# Shaping a helical minibinder against calmodulin

A lone tryptophan sits next to the C terminus of this calmodulin, at the edge of a binding surface rich in methionine, leucine and phenylalanine and bordered by acidic side chains. Calmodulin is a calcium sensor whose two lobes commonly close around helices of partner proteins.

Target sequence: MTHLYDLQEFKEAFALFDKDGDGTITIKELGMVMRSLGQNPSQQDLKEMIKEVDFDGNGMIDFNEFLALMANKLRDTDLEEEYITAFKIFDRDGDGLLSAQELKHVLINMGEKLSDQDVEDMIHEVDSDGDGQITLEEFIKLLNWK

Starting binder, 88 residues: SLIFYAVMFAVLYSRPAKEAERLAKKNRPARIRLLLFDYLFNTAIYRVFNGDPEAEIYINLMVAVYILLRDFLRKLKEEEEEEEEENQ

The two are predicted to dock like this:
């Protein structure tokens, strides 16, 4: 039941890019989507991406089959395991701390949509002791923030 | 292959992202999740294009953040609908 609802939302989102409504995406449409997301893939990059999901070899993506695979990915994802795994990789020194400065710089670079005060407030809520380092516990609290 | 997953979750996100921007203007946890998703997407794509074996971890975390964002936005929309019913 849950994966069926995710599949329907997938189809509705992709309708914005599938202008023909035939349930396929061309390499051109894939390129347009990536550029709208701020990326600039080469033609070779796009061909390699389509090759991996073009099960019938026609140079197009069969949305219905791929959407089912994506819904399975959502169902199989364990949120806490992914948070812990990612934190361990981001924590290059293995000291249990993540640089708040790097997070702050990312947020400030997107400051067109956020005020500097919003960025400072978010960092302050995560970095409770103000030392510029974020513990695993603080990182998880940010991701689960209600 | 990893790039394709990242693009498809970003496309899935783009439909609710307009709704998320509207809701996130008044909800800071939603704004944090939006910004984190965007950061993870861009970082994952960059690492895949450079052949970084750790790129999959960023994609998996991006998917996890997408799940959190989706669930949180659903809750905010339900709260908004309840307020509208009370005001009618």

All structures here are computed, and every verdict on binding comes from a predicted score for the interface, not an experiment.

At the start, the binder's first helix lies against the target's N-terminal lobe, its second mostly against the C-terminal lobe, and its third along the stretch joining them. Each round makes substitutions in the reference, meaning the best binder so far, and is judged against it.

## Round 1: F4I, F49L, E54P

With F4I, F49L and E54P, the design ranks lower than the starting binder. The variant cannot be placed on the target with confidence, so its contacts are unknown. In the reference, binder F4 rests on target M49, V53 and I61, binder F49 meets target P41 and D45, and binder E54 grazes target I89. Removing two rings could leave gaps, and proline could strain the loop, but the effects cannot be separated.

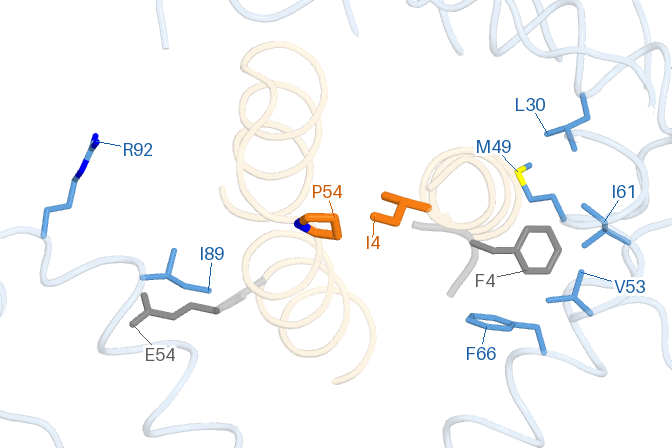
F4I and E54P with target M49, V53, I61 and I89, showing old side chains in gray, new ones in orange and target residues in blue. These views use one predicted model apiece and draw its polar contacts as dashes; the text counts only contacts that most of the models share.

## Round 2: S1A

S1A brings a large predicted gain and becomes the reference. Serine and alanine both hydrogen-bond to target E52 through the backbone, which needs no hydroxyl. The pose shifts, however: binder V7 trades target M49 for L37, binder P16 reaches target E9, and binder A30 settles on the tryptophan, target W145. Binder R28 loses its salt bridge to target D121. The gain may come from this reseating, since the local contact does not explain it.

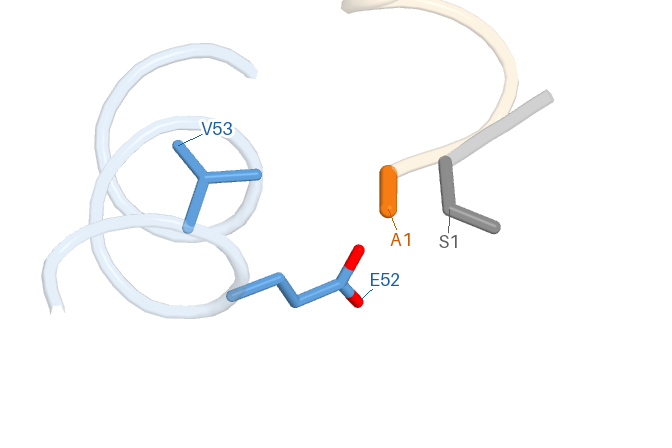
S1A beside target E52 and V53.

## Round 3: R15L

Predicted binding is essentially unchanged by R15L, and the reference keeps its arginine. That residue, on the first helix, forms a salt bridge with target E12. Leucine gives up the charge and lies against target E9, E12 and A13, so broader packing may make up for the lost ion pair.

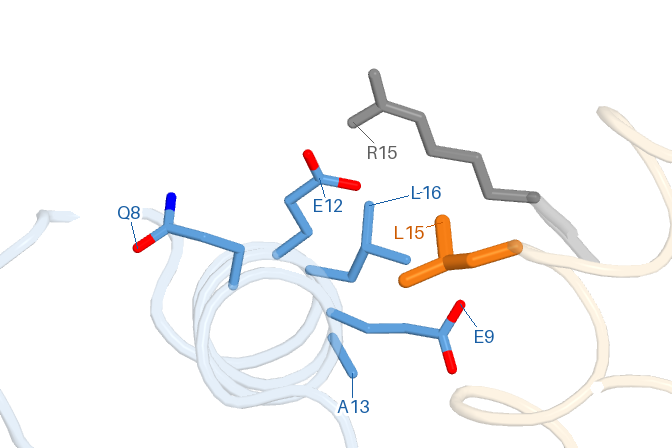
R15L with target E9, E12 and A13.

## Round 4: Y58W, E79F

Y58W and E79F together score level with the reference and are not kept. On the third helix, tryptophan packs against target I89, which the tyrosine only brushes. Phenylalanine finds no lasting partner, whereas the glutamate lies on target W145, and binder V7 leaves target L37. These gains and losses may cancel.

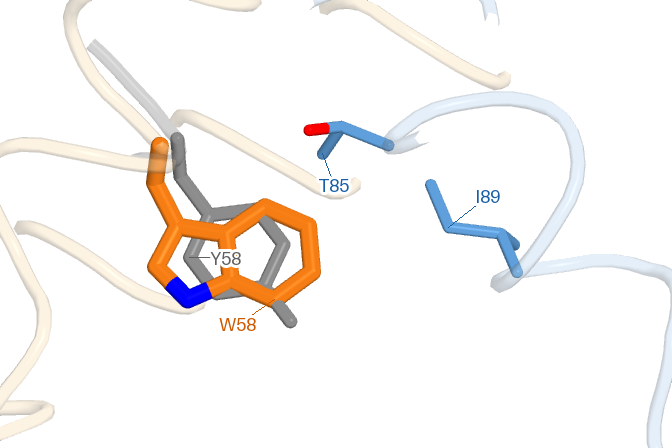
Y58W with target T85 and I89.

## Round 5: M8F, L36M

The pair M8F and L36M is expected to enhance affinity, and both enter the reference. In the N-terminal lobe, binder F8 keeps methionine's contacts with target F17, F66 and M70 and adds I25 and I61. In the C-terminal lobe, binder M36 retains target L142 and L143 and exchanges L107 for L103 and F139. A broad ring and a long, flexible chain plausibly reach further into these hydrophobic pockets, though neither can be credited alone.

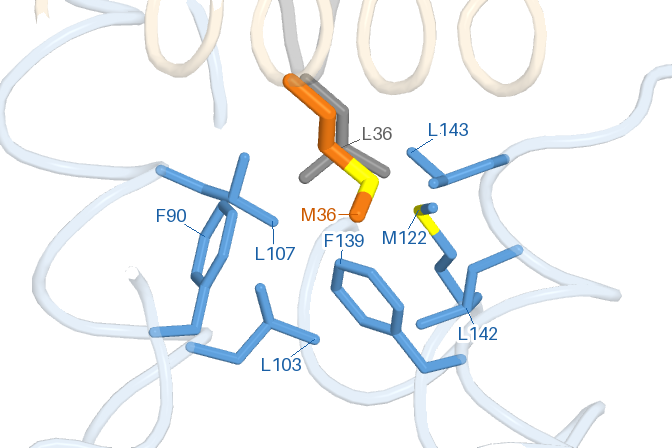
L36M among target L103, L107, F139, L142 and L143.

## Round 6: Y13F, L40P, E79L

Combining Y13F, L40P and E79L gives a predicted loss, so the reference stands. Binder position 13 has no stable target contact with either ring. Binder L40 covers target A86, I89 and F90, while proline keeps only F90. At binder position 79, a salt bridge to target K146 gives way to packing on W145. Proline is the likeliest cause, since it also removes a backbone hydrogen-bond donor within the second helix.

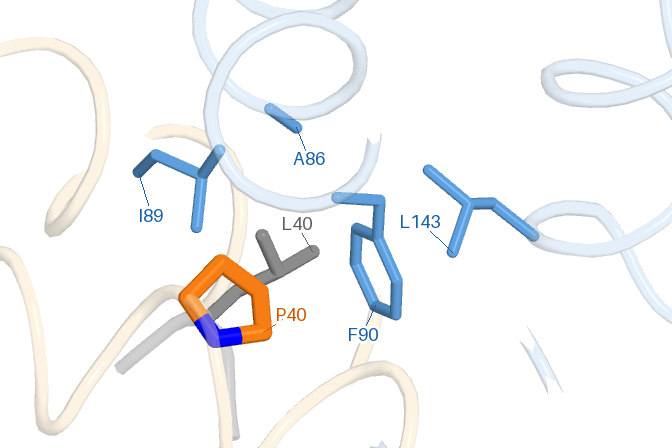
L40P with target A86, I89 and F90.

## Round 7: F49M

F49M scores below the reference and is dropped. Both side chains touch target Q39 from the second helix, so the local contact offers little explanation. Elsewhere, some contacts form, but binder A10 loses target L37, binder R33 loses target M122 and binder L35 loses target M110. The rigid ring may help hold the helices in position.

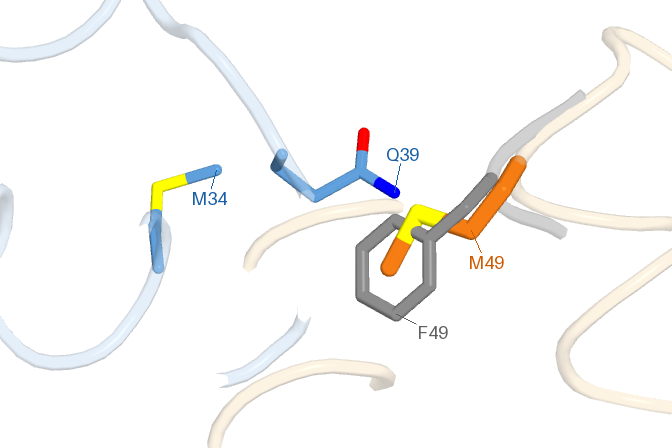
F49M near target M34 and Q39.

## Round 8: A1V, Y66R

Predicted binding is reduced by A1V with Y66R, and neither is retained. Valine packs on and hydrogen-bonds through its backbone to target E52, which alanine now hardly reaches. On the third helix, binder Y66 both hydrogen-bonds to target E9 and packs on target L74. Arginine makes a salt bridge to E9 but leaves L74. An exposed ion pair may be poor compensation for aromatic packing, although the valine could also contribute.

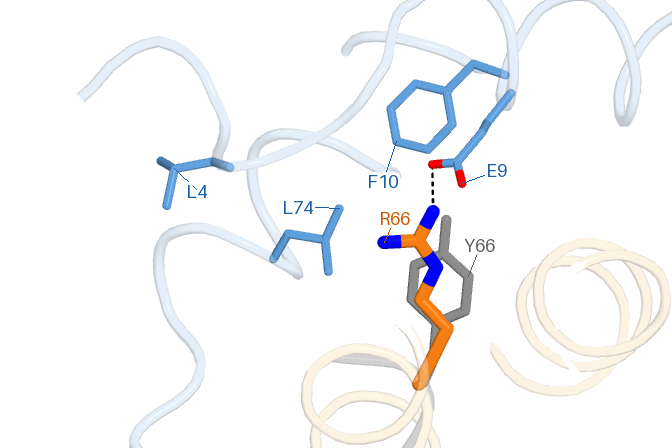
Y66R with target E9 and L74.

## Round 9: F8I, K75Q

F8I with K75Q ranks about equal to the reference, which stays. Isoleucine holds target F17, F66 and M70 but no longer reaches I25 or I61. Glutamine still lies on target W145, without lysine's hydrogen bond to its backbone. These losses carry no clear predicted cost, which cautions against attributing round 5 to the phenylalanine alone.

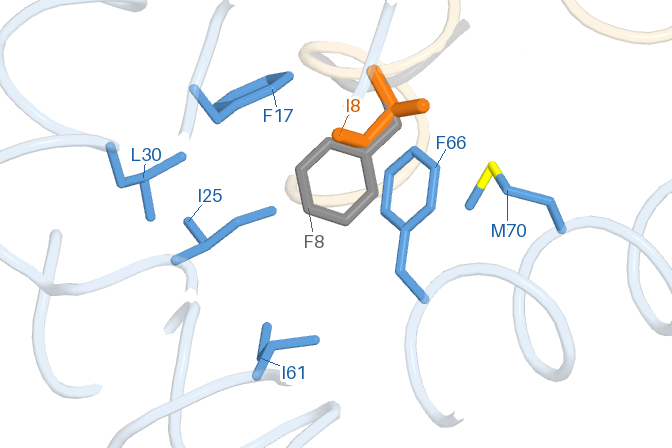
F8I among target F17, I25, I61, F66 and M70.

## Round 10: L68I

L68I makes no appreciable difference to predicted affinity and is set aside. Either isomer packs against target Y83 from the third helix, suggesting that this contact tolerates a change in side-chain branching.

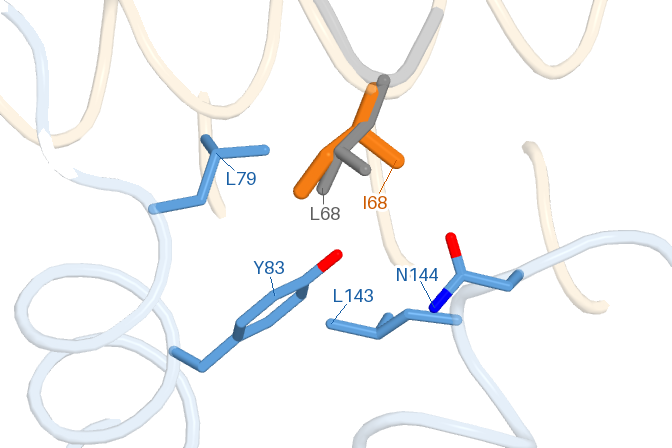
L68I with target L79, Y83 and L143.

## Round 11: F4L, A64G, E79L

The variant carrying F4L, A64G and E79L ranks higher and takes over as the reference. Binder F4 contacts target V53, L69 and M70, whereas leucine sits among target L30, M49 and V53, perhaps fitting that nonpolar corner better. Glycine largely gives up alanine's packing on target E82, which binder L61 now picks up. The leucine at binder position 79 forfeits the salt bridge to target K146 and only skims W145. No substitution is isolated, and E79L also appears in the lower-ranking variant of round 6.

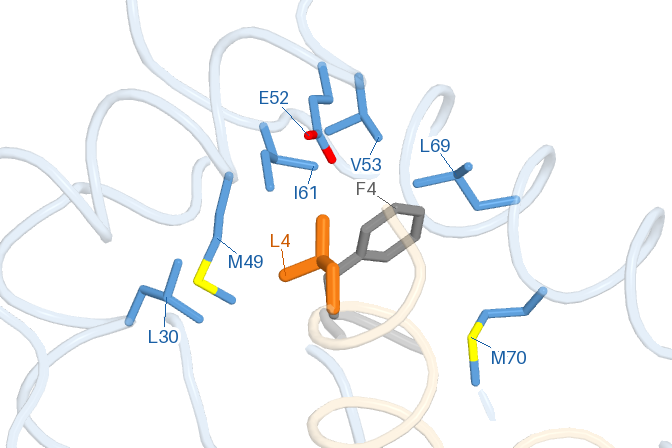
F4L among target L30, M49, V53, L69 and M70.

## Round 12: F9L, A30I

Together, F9L and A30I are expected to reduce affinity, and the reference holds. Binder F9 spans target M70, K73 and L74 from the first helix, but leucine reaches only M70. Binder position 30 stays on target W145 with either residue, while binder K75 loses its hydrogen bond to that tryptophan's backbone. Reduced coverage at position 9 is a plausible cause, though the bulkier isoleucine cannot be ruled out.

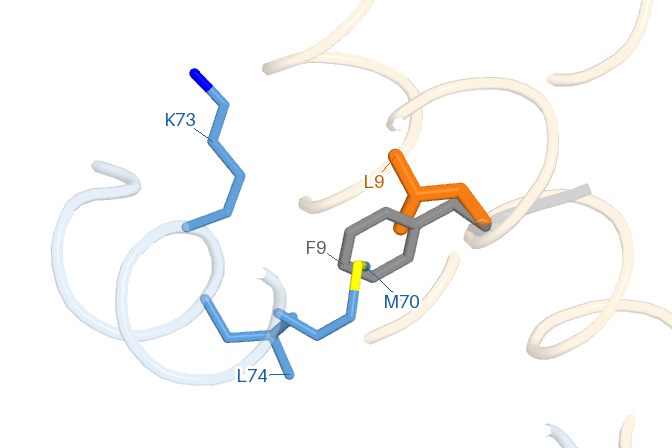
F9L with target M70, K73 and L74.

## Round 13: L4F, A10G, I67V

A predicted loss follows L4F, A10G and I67V, so none is carried forward. Phenylalanine keeps leucine's partners and adds target I61. Glycine removes binder A10's contact with target L37 and may loosen the first helix. Binder I67 packs on target L74, T77 and L79, while the shorter valine leaves them and touches target H3. The two trimmed side chains offer the simplest explanation, so this round says little about position 4.

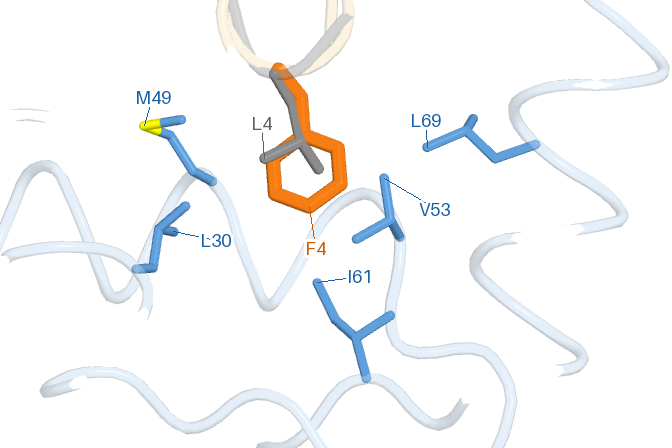
L4F among target L30, M49, V53 and I61.

## Round 14: M36I, N42M, L61Y

M36I, N42M and L61Y score far below the reference and are discarded. Isoleucine keeps target F90, L107 and L143 and gains M122, but loses L103 and L142. Binder position 42 goes from grazing target M110 to having no stable partner. Tyrosine stays on target T85 and A86 and extends to I89, while binder I57 loses T85. A branched residue may fit the C-terminal pocket poorly, or tyrosine may crowd the third helix; the grouped result cannot decide.

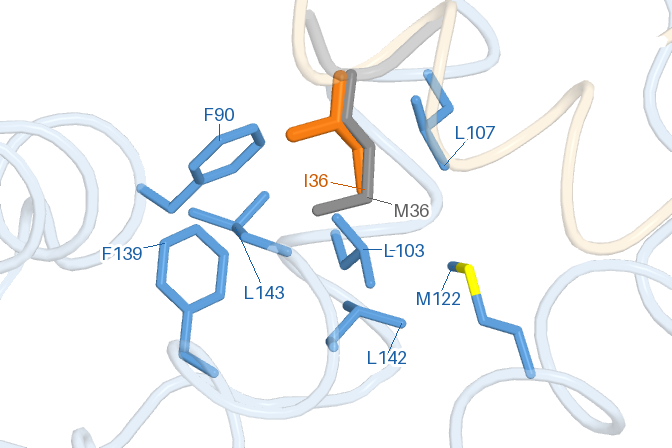
M36I among target F90, L103, L107, M122, L142 and L143.

## Round 15: A30V

A30V leaves predicted binding about where it is, and alanine remains. Both residues rest on target W145, with no contact changes elsewhere. Tolerance of valine here lends some support to F9L as the cause in round 12, although isoleucine is larger still.

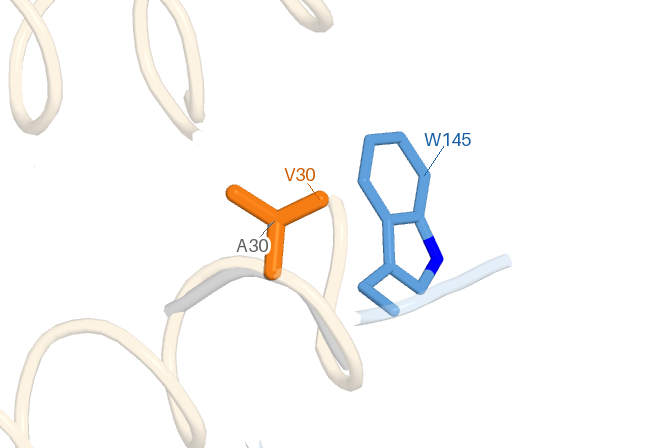
A30V against target W145.

## Round 16: N27I, R28L

With N27I and R28L the predicted loss is large, and the reference is retained. No reliable pose emerges for the variant. In the reference, binder N27 lies in a loop just touching target W145, and binder R28 packs against and forms a salt bridge with target D118. Leucine cannot pair with that charge, and isoleucine may disturb the turn into the second helix. Either could contribute.

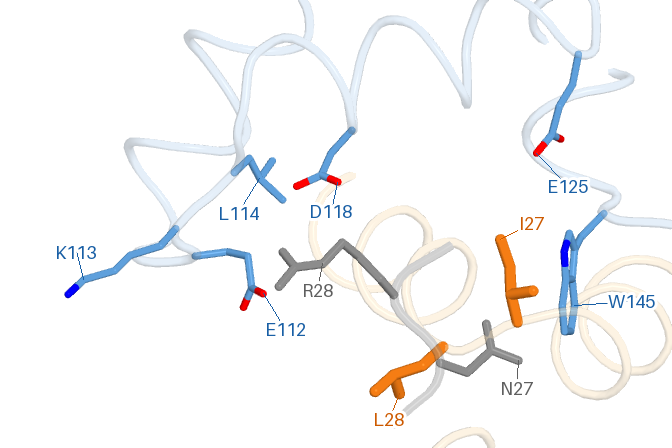
R28L and N27I, laid onto the reference pose, near target D118 and W145.

## Round 17: K75R

K75R ranks alongside the reference without replacing it. Lysine, on the third helix, packs on target W145 and hydrogen-bonds to the backbone of target N144 and W145. Arginine preserves only the packing. As in round 9, those hydrogen bonds appear dispensable while the side chain still lies on the ring.

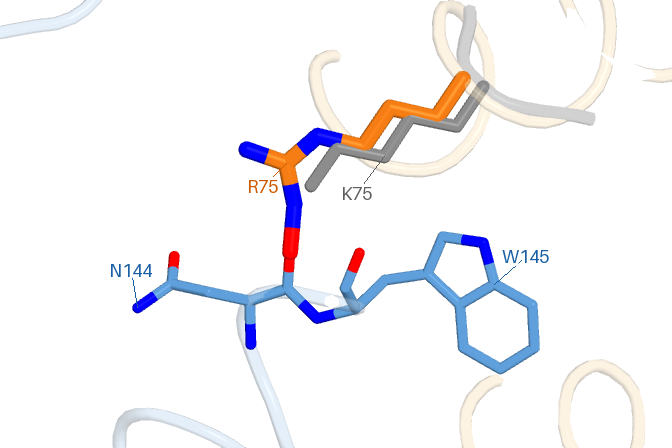
K75R with target N144 and W145.

## Round 18: F49M

Tested on the current reference, F49M again ranks lower and is not adopted. Here phenylalanine contacts target L37 and Q39, while methionine keeps only Q39. Binder R15 also loses packing on target E12, and binder K75 its hydrogen bond to target W145. The same outcome on two backgrounds supports a preference for the ring over a flexible chain.

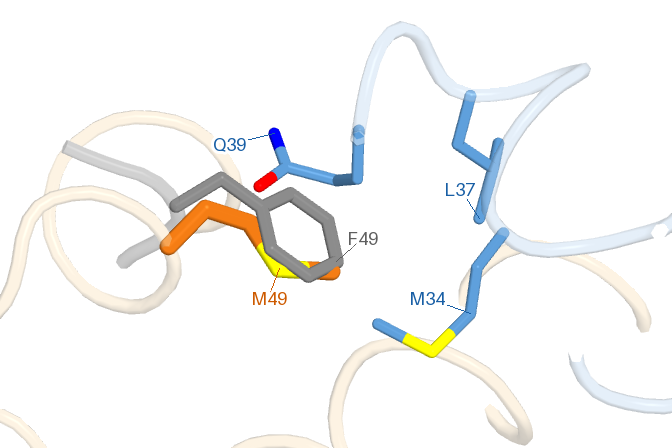
F49M with target M34, L37 and Q39.

## What the predictions favor

The best design is the round 11 reference, which carries S1A, F4L, M8F, L36M, A64G and E79L. It ranks far above the start, and its interface is modelled with confidence.

Final binder: ALILYAVFFAVLYSRPAKEAERLAKKNRPARIRLLMFDYLFNTAIYRVFNGDPEAEIYINLMVGVYILLRDFLRKLKELEEEEEEENQ

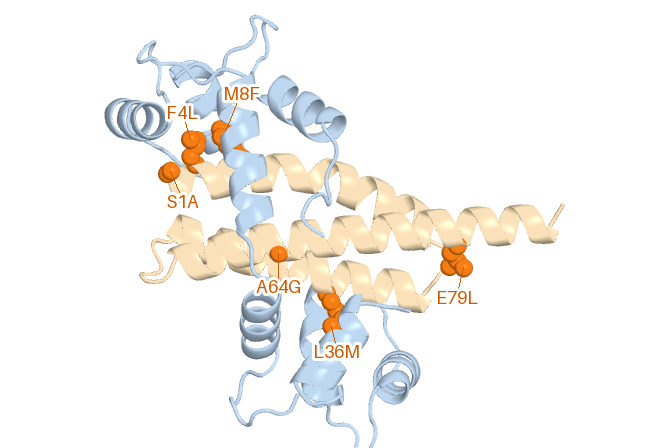
The final complex, with the target in pale blue, the binder in pale orange and side chains that differ from the start as orange spheres.

The predictions favor nonpolar side chains seated in both lobes. In the N-terminal lobe, binder L4 meets target L30, M49 and V53, and binder F8 meets target F17, F66 and M70, where isoleucine also appears tolerated. In the C-terminal lobe, flexible binder M36 reaches target L103, L107 and L142, while binder L40 covers target A86, I89 and F90. Binder F9, Y66 and I67 converge on target L74, and variants that lose any of those contacts rank lower, though always with other substitutions present.

The clearest single-position preferences are alanine over serine at binder position 1, apparently through the overall pose, and phenylalanine over methionine at position 49. Binder positions 15, 30, 68 and 75 accept the alternatives tested singly, with no predicted gain.

Charge seems to matter selectively. Binder R15's salt bridge is replaceable, whereas binder R28, paired with target D118, is best kept along with its neighbor N27. On the evidence of grouped substitutions, the predictions also argue against proline within the second helix, trimming binder A10 or I67, and trading aromatic packing for an exposed salt bridge.